Changing a nanobody against a cupin domain-containing protein, one candidate at a time

The target is a cupin domain-containing protein from Propionibacteriales: MSPAATRVLDTAAPVPTAPLDPGTVLAGAPAAGSRALAAVSGVEVGVWEMTPGTATDVEVDEVFVVLSGAASVTFDDGEQVELGPGSVVRLRAGEHTTWVVHETIRKIYVA
The starting nanobody, with residues numbered sequentially along the chain: DVQLVESGGGLVQPGGSLRLSCAASESTFSISLMAWYRQGPGEQRELVAVIAANGRAYYADSVKGRFTISRDNAKNMVYLLMSNLRPEDTAVYYCNRKGGQPWGQGTQVTVSS

Predicted structure:
Amino acid sequence: MSPAATRVLDTAAPVPTAPLDPGTVLAGAPAAGSRALAAVSGVEVGVWEMTPGTATDVEVDEVFVVLSGAASVTFDDGEQVELGPGSVVRLRAGEHTTWVVHETIRKIYVA
Amino acid sequence: DVQLVESGGGLVQPGGSLRLSCAASESTFSISLMAWYRQGPGEQRELVAVIAANGRAYYADSVKGRFTISRDNAKNMVYLLMSNLRPEDTAVYYCNRKGGQPWGQGTQVTVSS
Repeated sequence: MSPAATRVLDTAAPVPTAPLDPGTVLAGAPAAGSRALAAVSGVEVGVWEMTPGTATDVEVDEVFVVLSGAASVTFDDGEQVELGPGSVVRLRAGEHTTWVVHETIRKIYVA
Repeated sequence: DVQLVESGGGLVQPGGSLRLSCAASESTFSISLMAWYRQGPGEQRELVAVIAANGRAYYADSVKGRFTISRDNAKNMVYLLMSNLRPEDTAVYYCNRKGGQPWGQGTQVTVSS
């Protein structure tokens, strides 16, 4: 079954994770991964997970909704946001972020 | 089940150009964000460019205006056209899905006079 034929996207299935690049890891041994589910007008819709730990990332244009877990994210301007189920966040391409994950975070993203 | 084969690297003089190619066997390639990364000697792997399934692209500030990412969804190919190359662009270049694992072997780009 192709992704284009599926109406109901499976956001509950396990997301394969792997250890993050050591150069991005500031604390712990976090692992992350994502699974693409569909595209809408060429924009990817998927699910992403990160296990506890601290890591940096460079973002793309994205909106995400947190399904489960707990984390905080610090942006280039020093703003820090706390994430939990139901959080909706807009990321802009080129932003440098630091993620501190306390409980494995799972999010649906559109990017 | 995912294979990434980068090619097109080589030795080039400053100011020169190269075109990198990436063959991906990712089943979700046509819907995924694809990216080029690079890792210079003694450096961390860094994001260079990202391209969405619809062709929208983002570039790191260090390469903006000099590099162009493109894709061919029918062939599962991603390309990086590098122009006006500088010694600091010397690195192994990798392609992947944005945030993806595992990595391919990469392709070496060396810019020296």
All the structures and effects described here were computed by a model that predicts structures, and none has been confirmed by experiment.

The first candidate carried the change Ile31Thr, in CDR1 of the nanobody. By the model, it is less likely to bind than the starting design. Ile31 had packed against three small nonpolar residues of the target, Ala36, Ala38 and Ala39, whereas Thr31 kept only Ala39. Threonine is smaller and more polar, which probably suits this alanine patch less well. The starting design therefore remained the current lead.

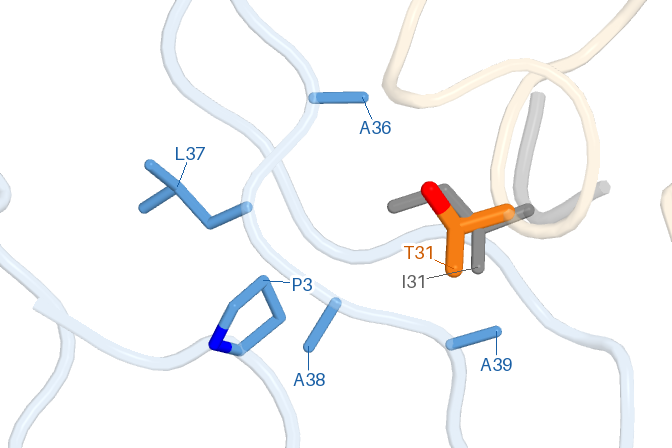
Close-up of Ile31Thr beside the target's Ala36, Ala38 and Ala39, with the old side chain gray, the new one orange and the target's residues blue. Here and below, any dashes link polar atoms that lie close in one sampled model; the text counts only contacts that most of the models share.

The next candidate combined three changes: Thr28Pro and Leu33Tyr in CDR1, and Asn54Asp in CDR2. Together they are predicted to impair binding. Residue 28 made only slight contact with the target's Ala36 before and after. Tyr33 still packed on the target's Ala111, and it added Val60 and a hydrogen bond to the backbone of Asp61, but the backbone hydrogen bond from Leu33 to Glu44 was gone. At position 54, a backbone hydrogen bond with the target's Gly42 was lost and the packing there faded. Those losses may outweigh the gains, though the three changes cannot be separated. The lead was unchanged.

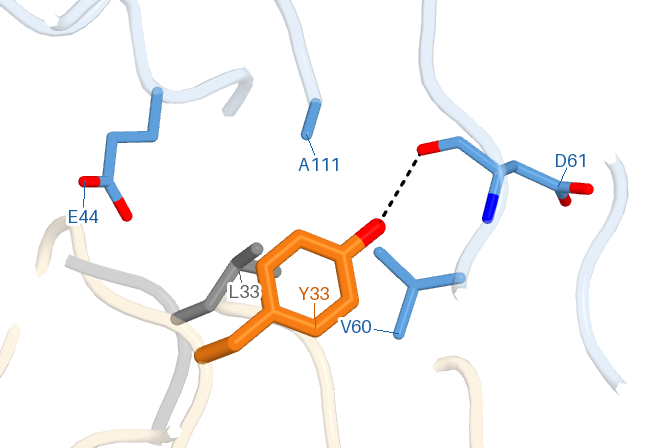
Close-up of Leu33Tyr with the target's Glu44, Val60, Asp61 and Ala111.

Tyr58Ile came next, at the edge of CDR2. The change is predicted to be harmful. Tyr58 packed on the target's Ala93, and Ile58 did the same, so the listed contacts do not explain the loss. The lead kept its tyrosine.

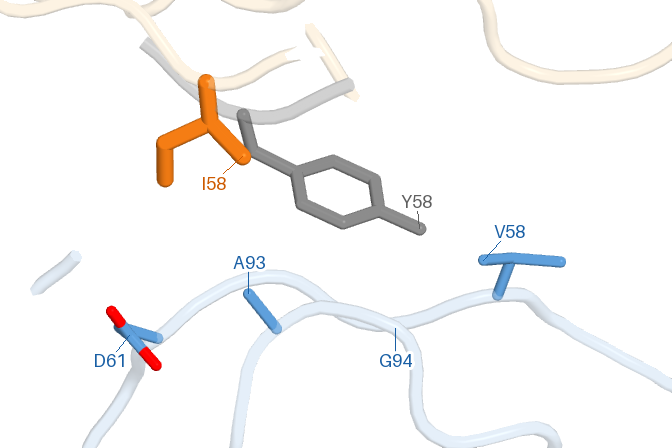
Close-up of Tyr58Ile near the target's Asp61 and Ala93.

Another candidate tested Thr28Ser in CDR1. It is predicted to be harmless, with binding about as likely as before. Both side chains are small and polar, and both only grazed the target's Ala36, which probably leaves little at stake. It brought no advantage, so it was not carried forward.

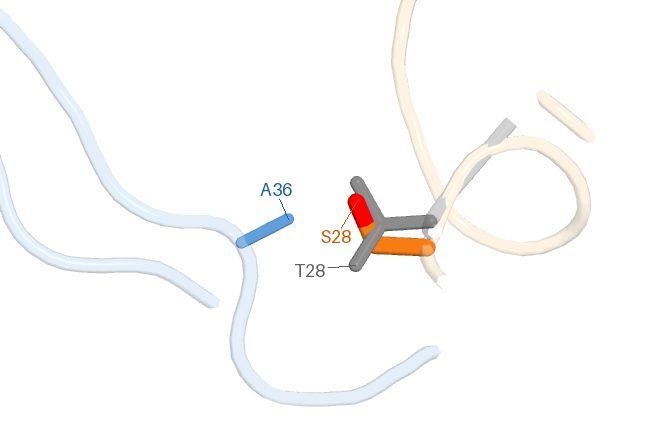
Close-up of Thr28Ser beside the target's Ala36.

In CDR2, Val50Ile was tried on the same lead. It is predicted to destabilize the complex strongly. Val50 had packed on the target's Val60, while Ile50 made no lasting contact with the target, and neighboring Ala53 lost its packing on Gly42. Isoleucine is just as nonpolar but larger, so the space here may be too tight for it. Val50 stayed.

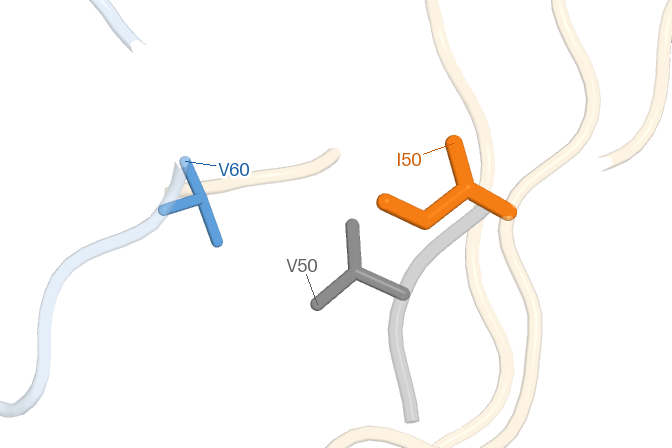
Close-up of Val50Ile beside the target's Val60.

Leu33Arg returned to CDR1. By the model, this candidate is about as likely to bind as the current lead. Arg33 kept the backbone hydrogen bond to the target's Glu44 and the packing on Ala111, and it added salt bridges with Glu44 and Glu62. Elsewhere, however, Leu47 of the nanobody lost its packing on the target's Val58, and Lys98 lost its salt bridge with Asp57 and its hydrogen bond to the backbone of Val58. The new charge pairs were perhaps offset by these losses. The lead retained Leu33.

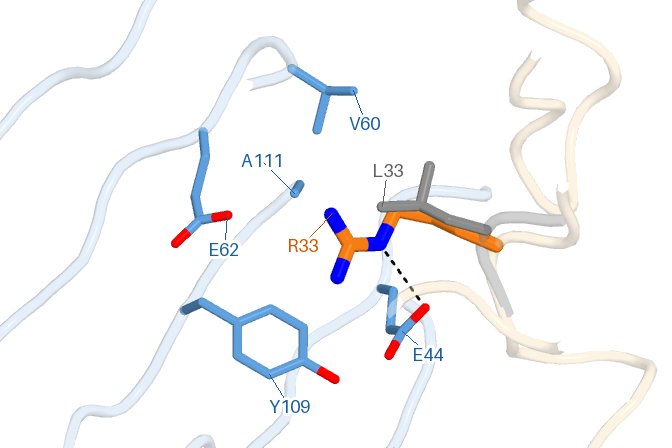
Close-up of Leu33Arg with the target's Glu44, Glu62, Tyr109 and Ala111.

Ile31Pro was the next change in CDR1. A large predicted loss followed. Pro31 touched only Ala36 of the target's alanine patch. Ala53 and Asn54 of the nanobody also lost their contacts with Gly42, and Arg97 lost its hydrogen bond to the backbone of Ser34. Proline is nonpolar, so polarity is not the problem; the wide loss of contacts is the likelier reason. Ile31 remained in the lead.

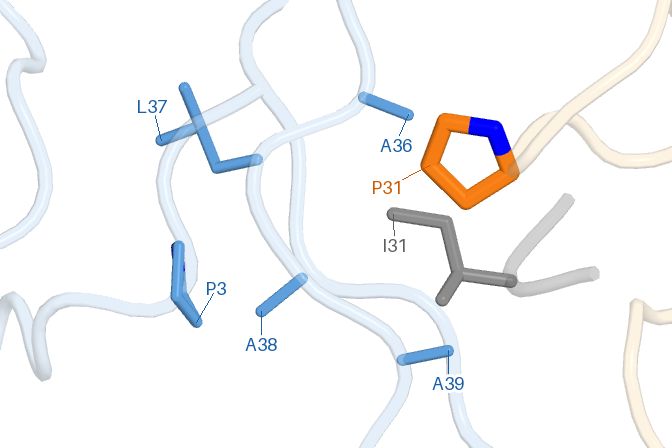
Close-up of Ile31Pro beside the target's Ala36, Ala38 and Ala39.

One candidate then brought together Ile31Val in CDR1, Ala52Gly in CDR2 and Gly99His in CDR3. The combination is predicted to improve binding. Val31 kept only Ala39 of the three alanines, and residue 52 merely brushed the target's Gly42 in either form. The clearest difference was at position 99, where glycine had made no lasting contact. His99 packed on the target's Ser34, Trp48 and Tyr109, formed hydrogen bonds to Trp48 and Glu62, and made a backbone hydrogen bond to Ser34. An aromatic side chain that can also hydrogen-bond seems well matched to these neighbors, but the gain belongs to the trio as tested. All three changes were carried forward in a new lead.

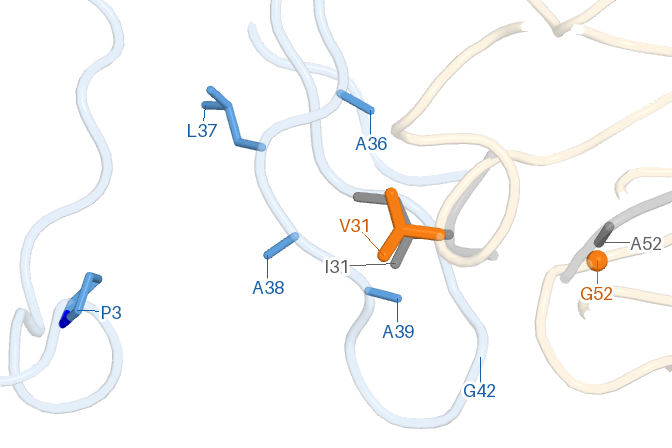
Close-up of Ile31Val and Ala52Gly with the target's Ala36, Ala38, Ala39 and Gly42.

On this lead, Val50Glu was tried in CDR2. It is less likely to bind, by the model. Glu50 still packed on the target's Val60, as Val50 had, but a negatively charged side chain is probably a poor partner for a nonpolar one. Valine was kept.

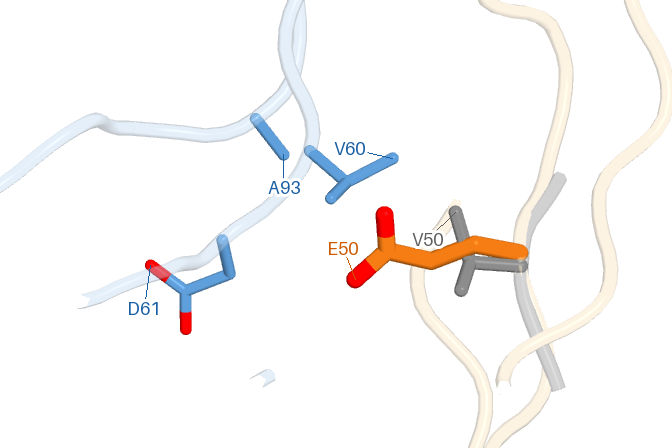
Close-up of Val50Glu near the target's Val60 and Asp61.

Position 58 was revisited with Tyr58Lys. This change is predicted to be helpful. Tyr58 had packed on the target's Ala93; Lys58 gave that up and formed a salt bridge with Asp61. The pairing of opposite charges is a likely reason for the gain, and it is something the earlier isoleucine could not offer. Lys58 joined the lead.

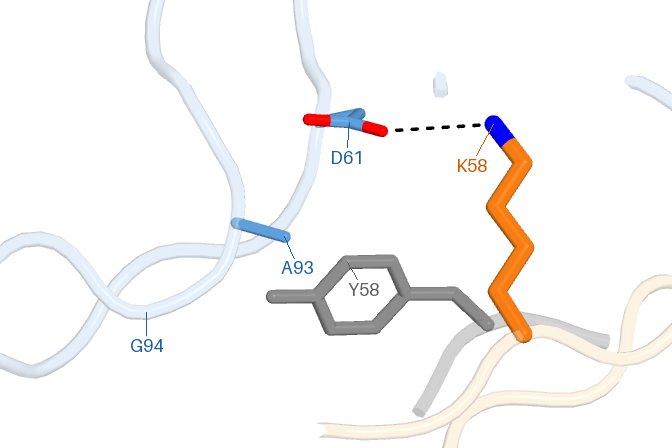
Close-up of Tyr58Lys with the target's Asp61 and Ala93.

His99Trp followed in CDR3. Its predicted effect is neutral. Trp99 packed more broadly than His99, adding the target's Ser34, Glu44, Glu62 and Ala111, and it kept the hydrogen bond to Glu62. Meanwhile Arg97 lost its hydrogen bond to the backbone of Ser34. The wider aromatic contact may have been balanced by that loss. His99 stayed in the lead.

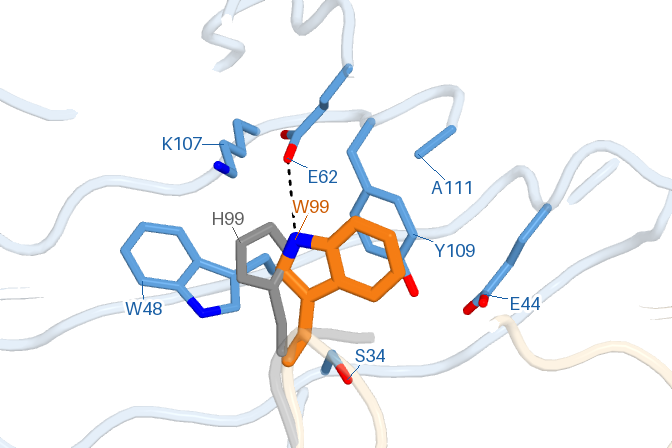
Close-up of His99Trp among the target's Trp48, Glu62 and Tyr109.

A further candidate joined Ser30Ala and Ser32Pro in CDR1 with Lys98Trp in CDR3. The set is predicted to be strongly harmful. In the lead, Ser30 made no lasting contact, Ser32 lightly touched the target's Ala36 and Glu44, and Lys98 packed on Val60. The model could not place the three new residues reliably, so their contacts explain nothing, and the blame cannot be divided. None was kept.

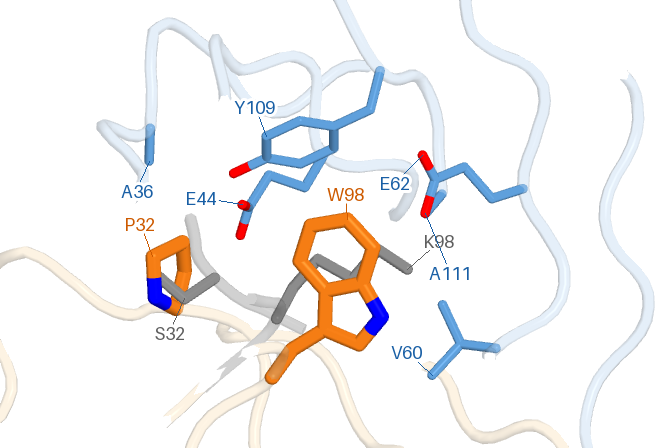
Close-up of Ser32Pro and Lys98Trp near the target's Glu44, Val60 and Glu62.

Lys98Arg then tested the same CDR3 position alone. It is predicted to stabilize the complex. Lys98 had packed on the target's Val60. Arg98 kept that contact, added packing on Tyr109 and a backbone hydrogen bond to Ser34, and formed salt bridges with Glu59 and Glu62. Its positive charge also lay close to the target's Lys107, an unfavorable pairing that the two acids probably outweigh. Arg98 became part of the lead.

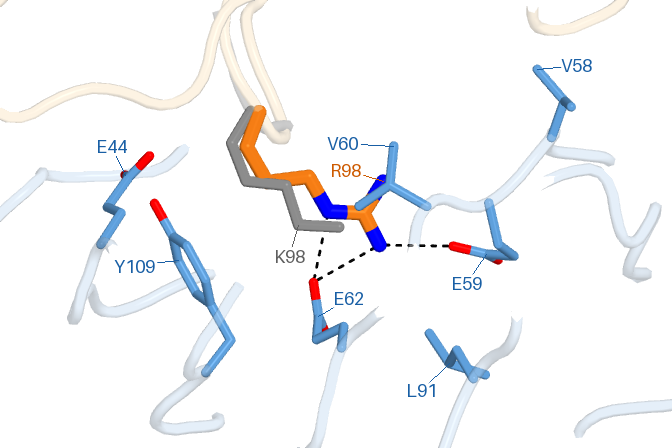
Close-up of Lys98Arg with the target's Glu59, Val60, Glu62 and Tyr109.

Gly52Ala put the original CDR2 residue back into the improved lead. The model predicts essentially no effect. Glycine and alanine are both very small, and each only skimmed the target's Gly42. This suggests that Ala52Gly contributed little to the earlier gain. The lead kept Gly52.

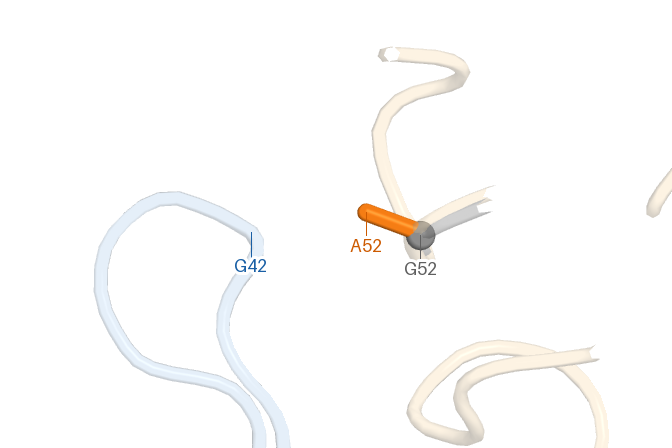
Close-up of Gly52Ala beside the target's Gly42.

The next candidate combined Leu33Asn in CDR1, Asn54Thr in CDR2 and Gln101Leu in CDR3. A severe predicted loss resulted. Asn33 kept the backbone hydrogen bond to the target's Glu44 but exchanged packing on Ala111 for a hydrogen bond to its backbone. Thr54 lost the hydrogen bond to the backbone of Ser41, and Leu101 lost the packing on Leu20 and Ala32. Ala53 also let go of Gly42. So many lost contacts probably account for the result, but no single change can be held responsible. The lead stood.

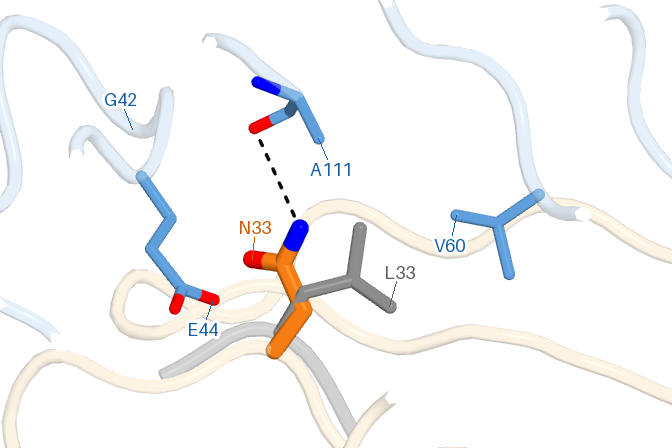
Close-up of Leu33Asn with the target's Glu44 and Ala111.

His99Phe was tried in CDR3. It is far less likely to bind than the current lead, by the model. His99 had formed hydrogen bonds to the target's Trp48, Glu62 and Lys107. Phe99 remained aromatic and packed on Glu44, Trp48, Glu62, Tyr109 and Ala111, but its side chain cannot hydrogen-bond. That is a likely reason for the loss, since Trp99, which kept one such bond, had been neutral. His99 was retained.

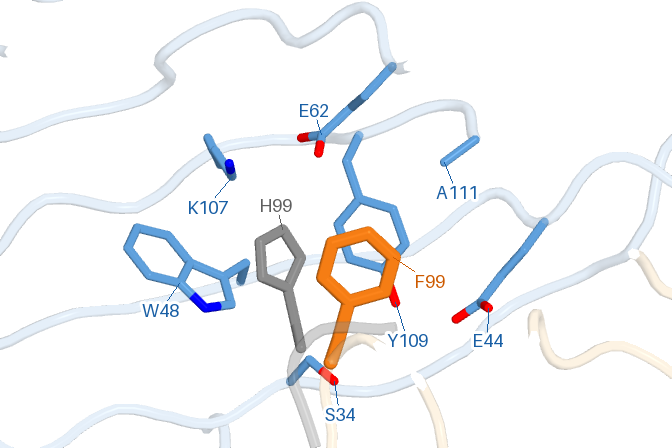
Close-up of His99Phe among the target's Trp48, Glu62, Lys107 and Tyr109.

The best design overall was therefore the lead that had gained Lys98Arg. It differs from the start by Ile31Val, Ala52Gly, Tyr58Lys, Lys98Arg and Gly99His, and it is predicted to be far more likely to bind: DVQLVESGGGLVQPGGSLRLSCAASESTFSVSLMAWYRQGPGEQRELVAVIGANGRAKYADSVKGRFTISRDNAKNMVYLLMSNLRPEDTAVYYCNRRHGQPWGQGTQVTVSS

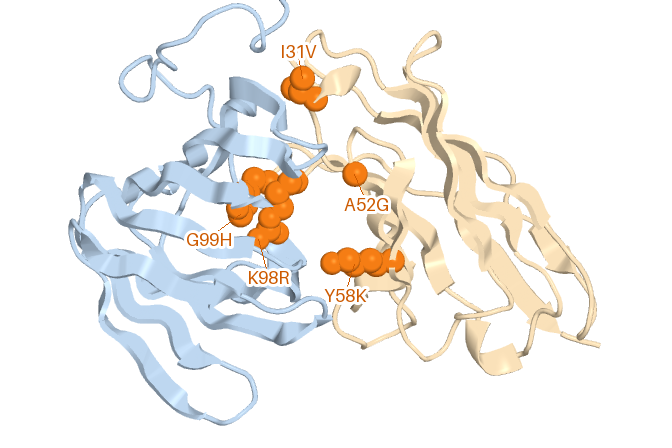
The whole final complex, with the target pale blue, the nanobody pale orange and the side chains that differ from the start shown as orange spheres.

For this target, the predictions favor positive charge opposite its acidic residues: lysine at position 58 for Asp61, and arginine at 98 for Glu59 and Glu62. At position 99 they favor an aromatic side chain that can also hydrogen-bond; histidine arrived with two other changes, but tryptophan matched it and phenylalanine did not. Position 31 faces the alanine patch and seems to want a branched, nonpolar side chain. Valine was accepted there as part of a set, while threonine and proline each did worse alone. Position 50 is best left as valine, since both isoleucine and glutamate were predicted to be harmful. Leucine at 33 serves well and arginine is tolerated, whereas tyrosine and asparagine were seen only in losing combinations. The same doubt covers the changes at 54 and 101, where keeping asparagine and glutamine is the cautious choice. Positions 28 and 52 matter little when one small residue replaces another. Arg45, which pairs with the target's Asp21, and Arg97, which hydrogen-bonds to Ser34, were never varied, so their importance is inferred from contacts alone. What to avoid, by these predictions, is extra bulk or charge at position 50, and the loss of hydrogen bonding at 99.